The target is a YokE-like PH domain-containing protein from Flammeovirga, and the sequence used may cover only one of its domains.

Target sequence: MSWKERFNELEIKTYDKKALVDLLEQVDLYLSNQQISDKNIVAGTWASLMLKPPFFGLMLLTDNSLYFVGVDQKTKKLESFEWMFSETEKIEKLEDSKLGITKAIDIFFDGKQIRWAGMKGFIPSSFILKLEKVWHT

Starting binder sequence: SEQEEFERRRRLILRLIRLLLRLIRRLRRRIPKKKAEEAEDWLEAQEEQVEEETSSESDPLRRLILDSALDIIDYVIYVVFQ

Folding the sequences together gives this model.
Amino acid sequence: MSWKERFNELEIKTYDKKALVDLLEQVDLYLSNQQISDKNIVAGTWASLMLKPPFFGLMLLTDNSLYFVGVDQKTKKLESFEWMFSETEKIEKLEDSKLGITKAIDIFFDGKQIRWAGMKGFIPSSFILKLEKVWHT
Amino acid sequence: SEQEEFERRRRLILRLIRLLLRLIRRLRRRIPKKKAEEAEDWLEAQEEQVEEETSSESDPLRRLILDSALDIIDYVIYVVFQ
Repeated sequence: MSWKERFNELEIKTYDKKALVDLLEQVDLYLSNQQISDKNIVAGTWASLMLKPPFFGLMLLTDNSLYFVGVDQKTKKLESFEWMFSETEKIEKLEDSKLGITKAIDIFFDGKQIRWAGMKGFIPSSFILKLEKVWHT
Repeated sequence: SEQEEFERRRRLILRLIRLLLRLIRRLRRRIPKKKAEEAEDWLEAQEEQVEEETSSESDPLRRLILDSALDIIDYVIYVVFQ
């Protein structure tokens, strides 16, 4: 099952479904050009990378990394970032303990911290569970 | 029309961002300084991007800026007030 087919099975509400489908097609082409194989993508979720302004797109879990691909709102172009687990200092979760949901994660890499936030207010637990199986602290 | 709906959403989103900025600035003494400054930076940067997008017929990536803005508003409310 392709990574796009896995995303199509998720119930995601958006204000612009056509634009979301078009984004997924652009991401697919982008990943192909970056030689990211579908076989290497373990899980994925919608996310914002909390830069200024935020980038919006996909956080992908691969065999050995977190891989973000999304839109730089200033340039209107796709960009990507990769945090190899072997070089990642720490990954921390921002949890709402009352609701038992994860709102964001903080990635500590190269002495810096970056936050990605779950789209629509949370990160799916299925993604978190898979992340916890492959990452090292 | 799609353009009229887009403009309605855009105006509503801008009003929400501006209201939230005013609220954060009014309550700055009750919010940790770094948290308030970071939230204002995100909102101001997002406001600029929403102001620039005036057409529903632009590149699909640009149309999702309104959805991104709503997610950022929700996120800022959570981290600042909850």

The site spans helices, strands and loops of the target. Its nonpolar residues include Ala19, Leu20, Leu23, Met50, Phe56, Val71 and Met119, accompanied by polar Gln73 and basic Lys52, Lys76, Arg115 and Lys120. The binder, an 82-residue minibinder, meets this surface with its second and third helices and the loop between them. All structures and changes in binding described here are computational predictions, untested by experiment. Each mutant is built from and compared with the reference, the best design up to that point.

## Glu38Tyr and Leu61Ser

Binder Glu38, in helix 2, grazes target Lys52, while Leu61, in the loop, rests on target Leu23, Gln26 and Val71. Under Glu38Tyr and Leu61Ser, the predicted interface becomes much weaker. No reliable pose emerges, but serine plausibly leaves a nonpolar patch uncovered.

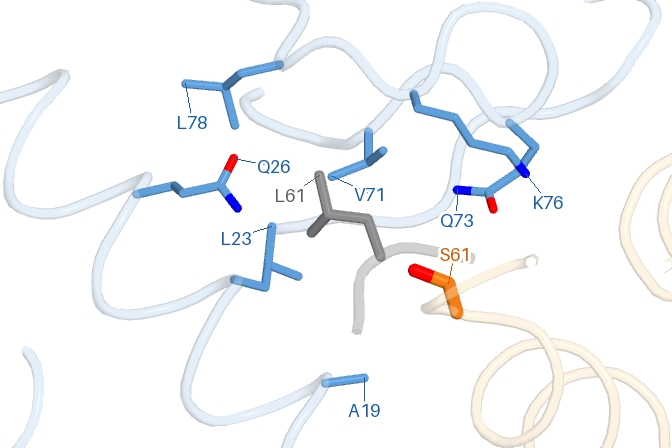
Leu61Ser near target Leu23, Gln26 and Val71, with the old side chain gray, the new one orange and target residues blue. Each close-up shows one of several predicted models, with close polar atoms joined by dashes; only those that persist from model to model count as bonds in the text.

## Leu64Glu and Asp67Ser

In binder helix 3, Leu64 lies against target Ala19, Leu20, Leu23 and Phe56, and Asp67 against target Tyr15. Leu64Glu with Asp67Ser is a large setback for predicted binding. The mutant cannot be placed confidently; the cost of burying a carboxylate among nonpolar residues is a likely cause.

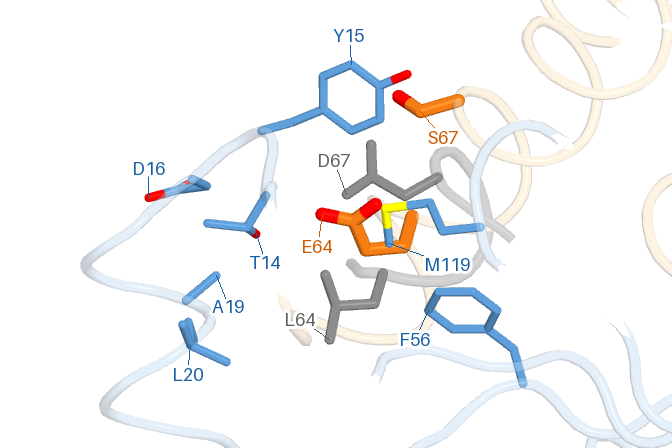
Leu64Glu and Asp67Ser near target Tyr15, Ala19, Leu20 and Phe56.

## Arg9Met and Glu52Trp

Binder Arg9, in helix 1, has no lasting target contact, and Glu52, in helix 2, only brushes target Lys76. After Arg9Met and Glu52Trp, the binder shows a large loss in predicted affinity. Its pose is uncertain, and the sparse original contacts do not explain the result.

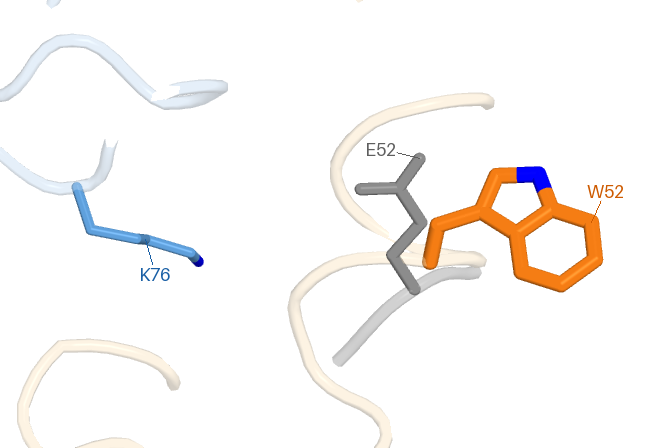
Glu52Trp beside target Lys76.

## Pro60Asp and Asp74Tyr

Pro60, in the binder loop, meets target Ala19 and Asp22, while Asp74, in helix 3, scarcely reaches target Gly121. Under Pro60Asp and Asp74Tyr, the modelled interface weakens greatly. No dependable structure results, though aspartate might loosen the loop or repel target Asp22.

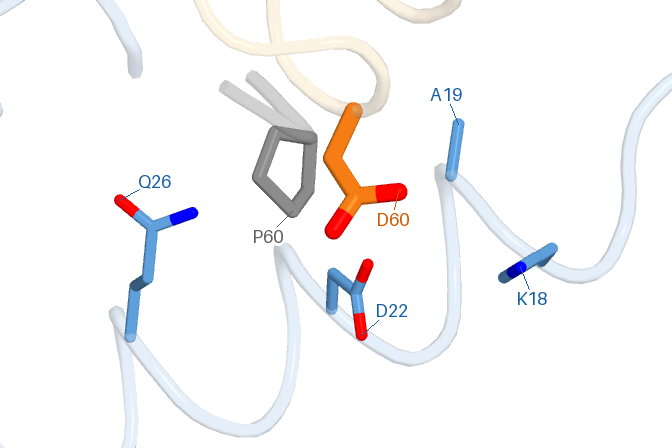
Pro60Asp near target Lys18, Ala19, Asp22 and Gln26.

## Asp67Phe and Tyr78Phe

Binder Asp67 touches target Tyr15, and Tyr78, further along helix 3, touches target Asp96 and Lys103. Asp67Phe with Tyr78Phe is a predicted improvement for binding, and this mutant becomes the reference.

Phe67 lies against target Ala19, Leu20, Phe56 and Met119, while Phe78 retains the tyrosine's partners and adds target Leu94. Binder Leu64 and Ser68 give up contact with target Leu20 and Phe56, respectively. Better burial of nonpolar surface probably underlies the gain, although neither substitution can be credited separately.

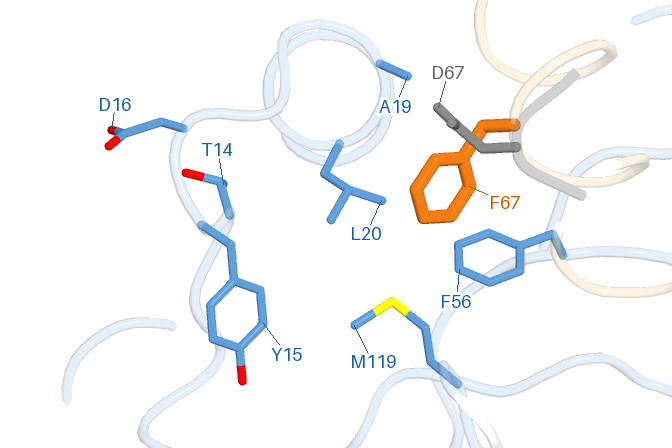
Asp67Phe near target Tyr15, Ala19, Leu20, Phe56 and Met119.

## Asp74Gln and Phe78Asp

Binder Asp74 skims target Lys120 and Gly121, while Phe78 rests on target Leu94, Asp96 and Lys103. After Asp74Gln and Phe78Asp, predicted affinity falls far below that of the reference. The pose is unresolved, but aspartate would remove the ring and could bring like charges together at target Asp96.

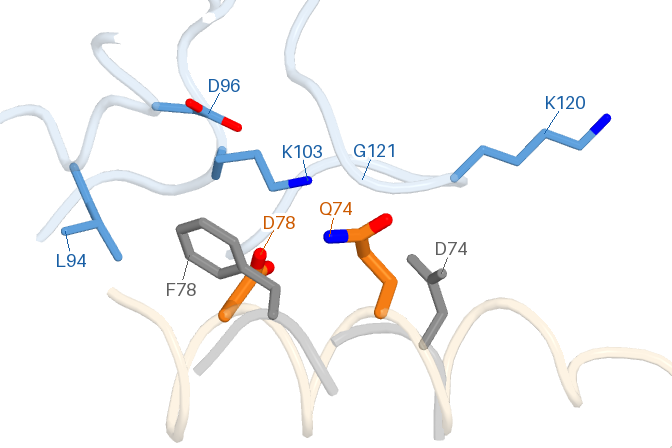
Phe78Asp and Asp74Gln laid onto the reference pose, near target Leu94, Asp96, Lys103 and Lys120.

## Trp42Glu and Leu61Trp

Trp42, in binder helix 2, covers target Met50 and Lys52, and Leu61 meets target Leu23, Gln26 and Val71. Under Trp42Glu and Leu61Trp, the computed interface becomes weaker. Trp61 keeps those partners and hydrogen-bonds to the backbone of target Lys76, but Glu42 touches only target Pro54, and binder Gln46 loses its hydrogen bond to target Gln73. Losses along helix 2 may outweigh the loop's added contacts.

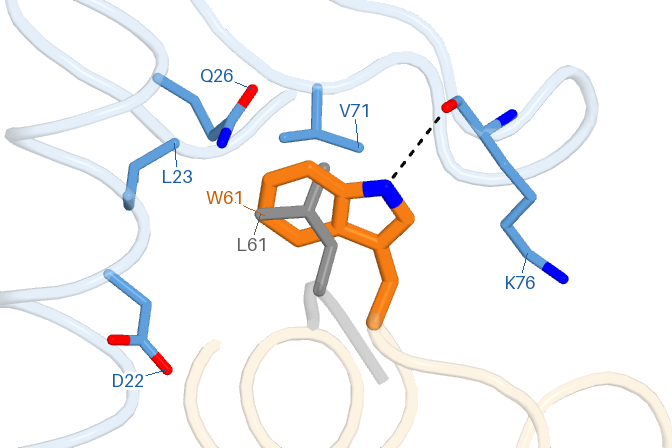
Leu61Trp near target Leu23, Gln26, Val71 and Lys76.

## Leu61Phe and Tyr75Phe

Binder Leu61 occupies the patch around target Leu23, while Tyr75, in helix 3, contacts target Met50 and Ala117 and hydrogen-bonds to target Arg115. Leu61Phe with Tyr75Phe is a major predicted setback. The binder shifts, Phe61 trades target Gln26 for Phe56, and Phe75 loses target Arg115. The missing hydroxyl may have helped hold the original pose.

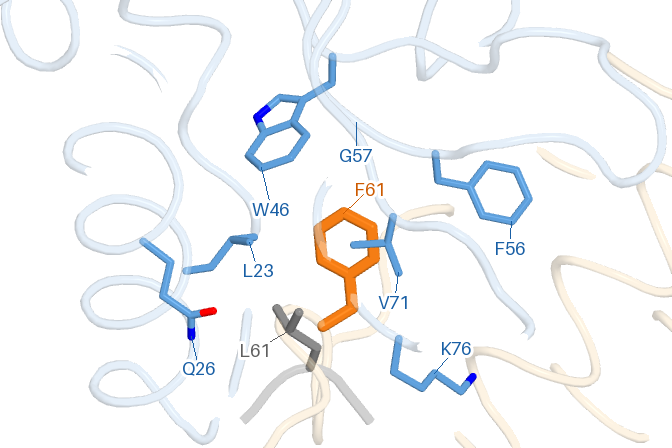
Leu61Phe near target Leu23, Gln26, Phe56 and Val71.

## Ala45Arg and Leu64Tyr

Ala45, in binder helix 2, abuts target Lys52 and Pro53, and Leu64 sits among target Ala19, Leu23, Phe56 and Val71. After Ala45Arg and Leu64Tyr, expected affinity drops steeply. No trustworthy pose is found; both larger residues could crowd the interface, and arginine could repel target Lys52.

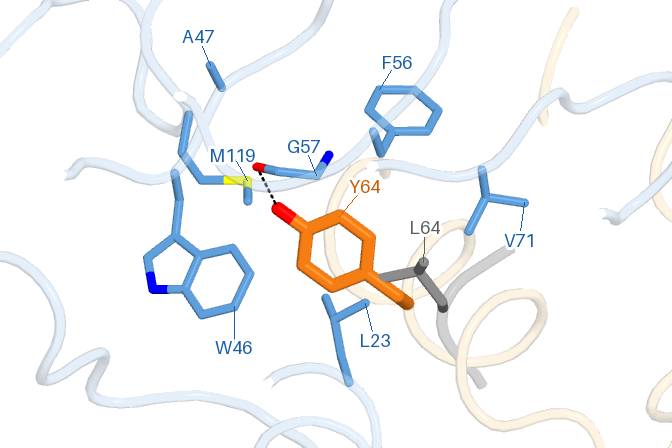
Leu64Tyr near target Leu23, Phe56, Val71 and Met119.

## Phe67Tyr and Asp71Met

Binder Phe67 covers the patch around target Leu20, while Asp71, a turn further on, touches target Met119 and hydrogen-bonds to the backbone of target Lys120. Under Phe67Tyr and Asp71Met, the predicted interface becomes far weaker. Tyr67 loses target Ala19, and Met71 meets target Phe56 and Met119 without the backbone bond. That lost bond, or a hydroxyl in nonpolar surroundings, could be responsible.

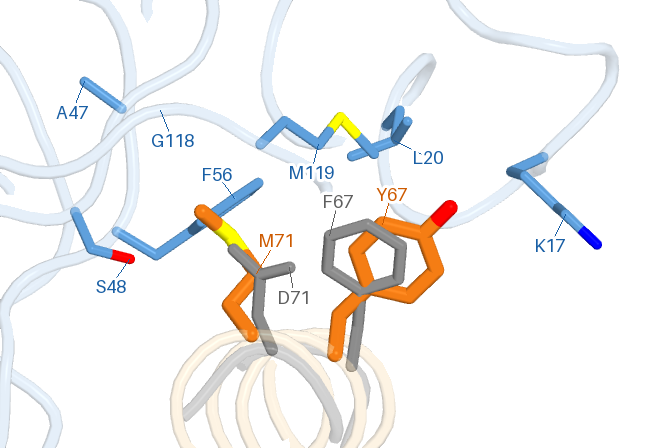
Phe67Tyr and Asp71Met near target Leu20, Phe56 and Met119.

## Asp41Trp and Leu64Met

Asp41, in binder helix 2, forms a salt bridge with target Lys52, and Leu64 lies by target Leu23 and Val71. Asp41Trp with Leu64Met is a setback for modelled binding. Trp41 still touches the lysine but cannot pair with its charge. Met64 exchanges target Val71 for Leu20, while binder Phe67 loses target Leu20 and Phe56, so disturbed packing may also contribute.

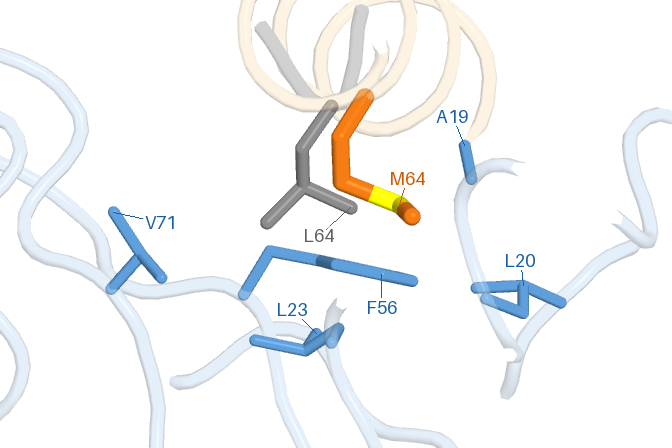
Leu64Met among target Ala19, Leu20, Leu23, Phe56 and Val71.

## Arg63Phe and Leu64Phe

Binder Arg63 and Leu64, early in helix 3, both touch target Ala19, with the leucine extending to target Leu23, Phe56 and Val71. After Arg63Phe and Leu64Phe, the binder shows a large predicted loss in affinity. Phe63 hardly reaches the alanine, and Phe64 swaps target Phe56 for Asp22, suggesting that a rigid ring fits here less well than leucine.

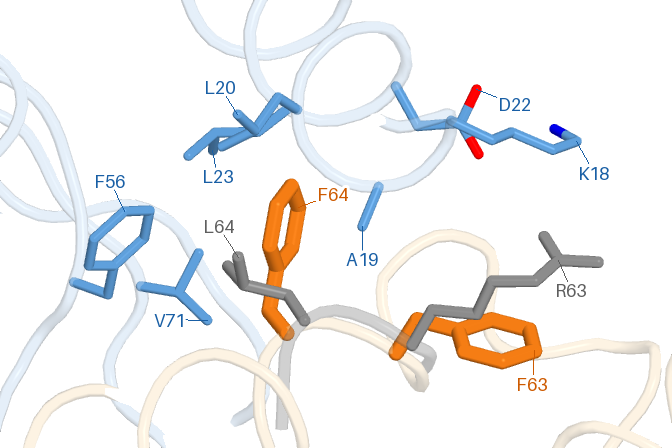
Leu64Phe and Arg63Phe near target Ala19, Asp22, Leu23 and Phe56.

## Gln49Leu and Glu53Tyr

In binder helix 2, Gln49 contacts target Pro53, Gln73 and Lys74, and Glu53 forms a salt bridge with target Lys76. Under Gln49Leu and Glu53Tyr, the interface is expected to weaken. Both new residues keep the same neighbours, but the salt bridge disappears. This largely polar surface may suit the more polar originals.

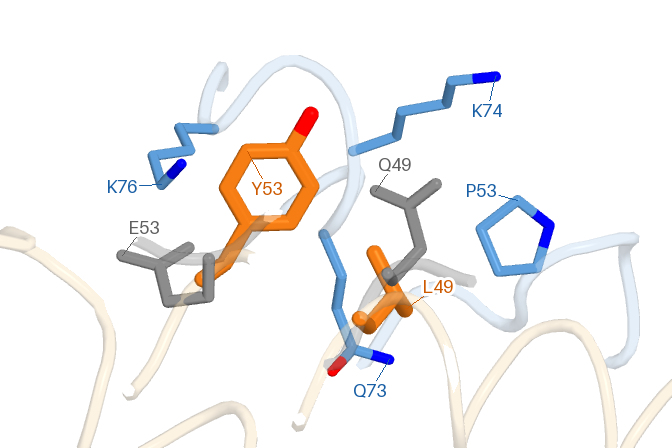
Gln49Leu and Glu53Tyr near target Pro53, Gln73, Lys74 and Lys76.

## Asp59Phe and Phe78Asn

Asp59, in the binder loop, lightly touches target Lys76, and Phe78 contacts target Leu94, Asp96 and Lys103. Asp59Phe with Phe78Asn is a severe setback for predicted binding. Placement is uncertain, but small, polar asparagine is probably a poor replacement for the ring.

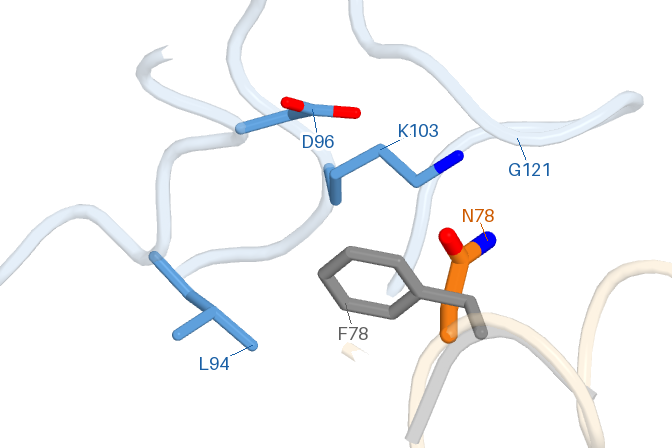
Phe78Asn laid onto the reference pose, near target Leu94, Asp96 and Lys103.

## Arg63Ser and Phe78Arg

Binder Arg63 leans on target Ala19, and Phe78 on the patch around target Leu94. After Arg63Ser and Phe78Arg, computed affinity declines. Ser63 hydrogen-bonds to target Asp16, while Arg78 moves to target Gly121 and binder Val79 meets target Leu94. Arginine may be unwelcome beside the positive charge of target Lys103.

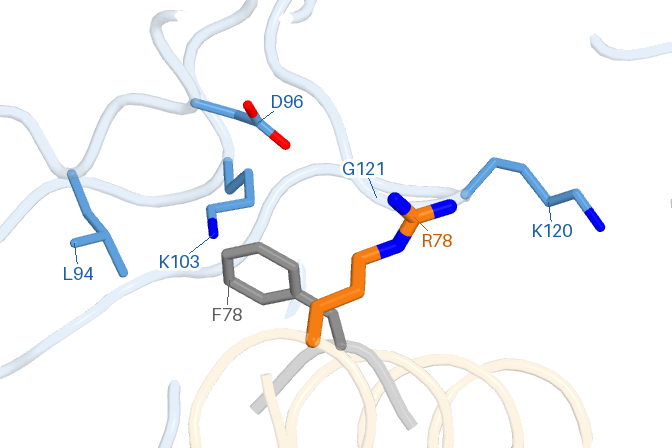
Phe78Arg near target Leu94, Asp96, Lys103 and Gly121.

## Leu61Phe and Asp71Glu

Binder Leu61 contacts target Leu23, Gln26 and Val71, and Asp71 engages target Met119 and the Lys120 backbone. Under Leu61Phe and Asp71Glu, the predicted interface becomes stronger, and both substitutions join the reference.

Phe61 adds target Lys76 and Leu78, while Glu71 keeps the backbone hydrogen bond but leaves target Met119. Binder Trp42 gains a hydrogen bond to the backbone of target Leu51, and binder Glu53 loses its salt bridge. Broader packing by the ring may help, though its effect is not isolated. The result also suggests that Tyr75Phe drove the earlier loss involving Leu61Phe.

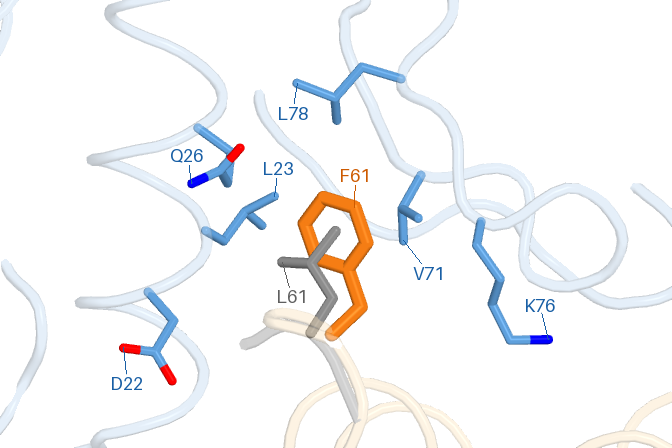
Leu61Phe near target Leu23, Gln26, Val71, Lys76 and Leu78.

## Gln3Glu and Leu20Ile

Gln3 and Leu20, in binder helix 1, make no persistent target contact. Gln3Glu with Leu20Ile is roughly neutral for predicted binding, and the reference stands. Both new residues remain off the interface, which probably explains why these conservative changes matter little.

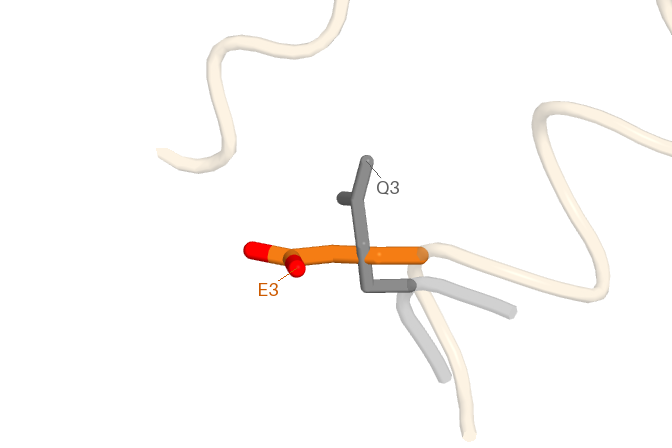
Gln3Glu, with no target residue close enough to be drawn.

## Leu27Tyr and Tyr75Phe

Leu27, in binder helix 1, has no stable target partner, whereas Tyr75 hydrogen-bonds to target Arg115. After Leu27Tyr and Tyr75Phe, predicted affinity falls sharply. Tyr27 finds no steady partner, and Phe75 touches target Met50, Ala104, Arg115 and Ala117 without the bond. This again implicates the hydroxyl, although Tyr27 could also disturb the binder's fold.

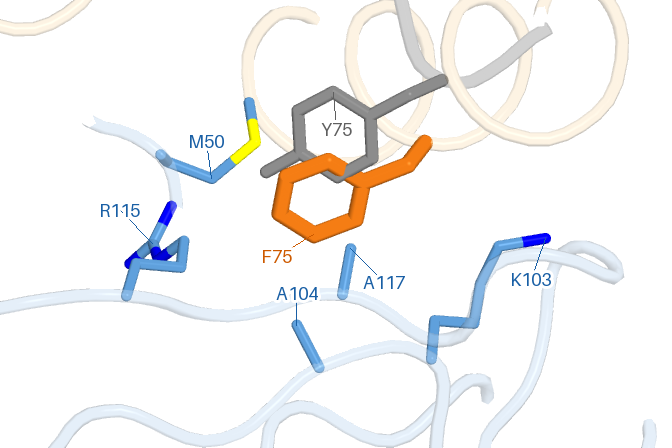
Tyr75Phe near target Met50, Ala104, Arg115 and Ala117.

## Ala45Lys and Ile72Met

Binder Ala45 abuts target Lys52 and Pro53, and Ile72, in helix 3, meets target Met50 and Pro54. Under Ala45Lys and Ile72Met, the modelled interface becomes much weaker. Both positions keep their partners, but binder Trp42 loses its bond to target Leu51, and Phe61 leaves target Leu78. The contacts offer little explanation for so large a loss; as with Ala45Arg, repulsion from target Lys52 is possible.

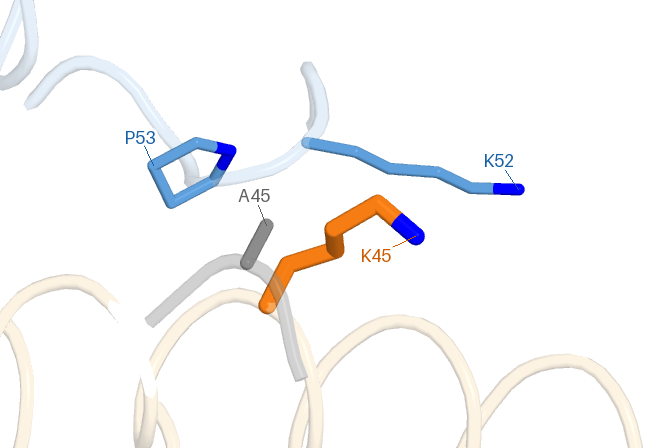
Ala45Lys beside target Lys52 and Pro53.

## The resulting design

The best design carries Leu61Phe, Asp67Phe, Asp71Glu and Tyr78Phe. It is predicted to bind far better than the starting binder, and its interface is modelled with confidence.

Final binder sequence: SEQEEFERRRRLILRLIRLLLRLIRRLRRRIPKKKAEEAEDWLEAQEEQVEEETSSESDPFRRLILFSALEIIDYVIFVVFQ

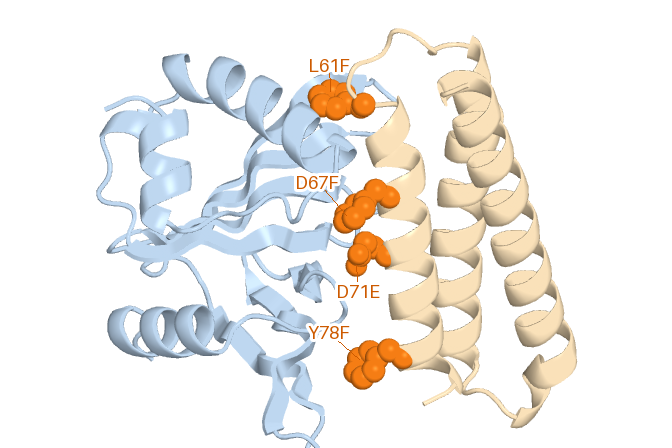
The final complex, with the target pale blue, the binder pale orange and the side chains that differ from the start as orange spheres.

Because substitutions come in pairs, preferences at single positions remain inferences. The predictions favor a nonpolar binder surface made of Phe61, Leu64 and Phe67 over target Leu20, Leu23, Phe56, Val71 and Met119, with binder Phe78 against target Leu94 and Lys103. Binder Trp42, a small Ala45 and Ile72 cover the target loop from Met50 to Pro54. Around this packing, the favored polar groups are Asp41 for target Lys52, a carboxylate at position 71 for the backbone of target Lys120, and the Tyr75 hydroxyl for target Arg115.

The predictions disfavor charged or aromatic replacements for binder Leu64, long basic residues at position 45, and small polar or charged residues at position 78. They also argue against trading the interface's hydrogen bonds and salt bridges for nonpolar bulk: added rings fare best where the target offers nonpolar surface and room to receive them.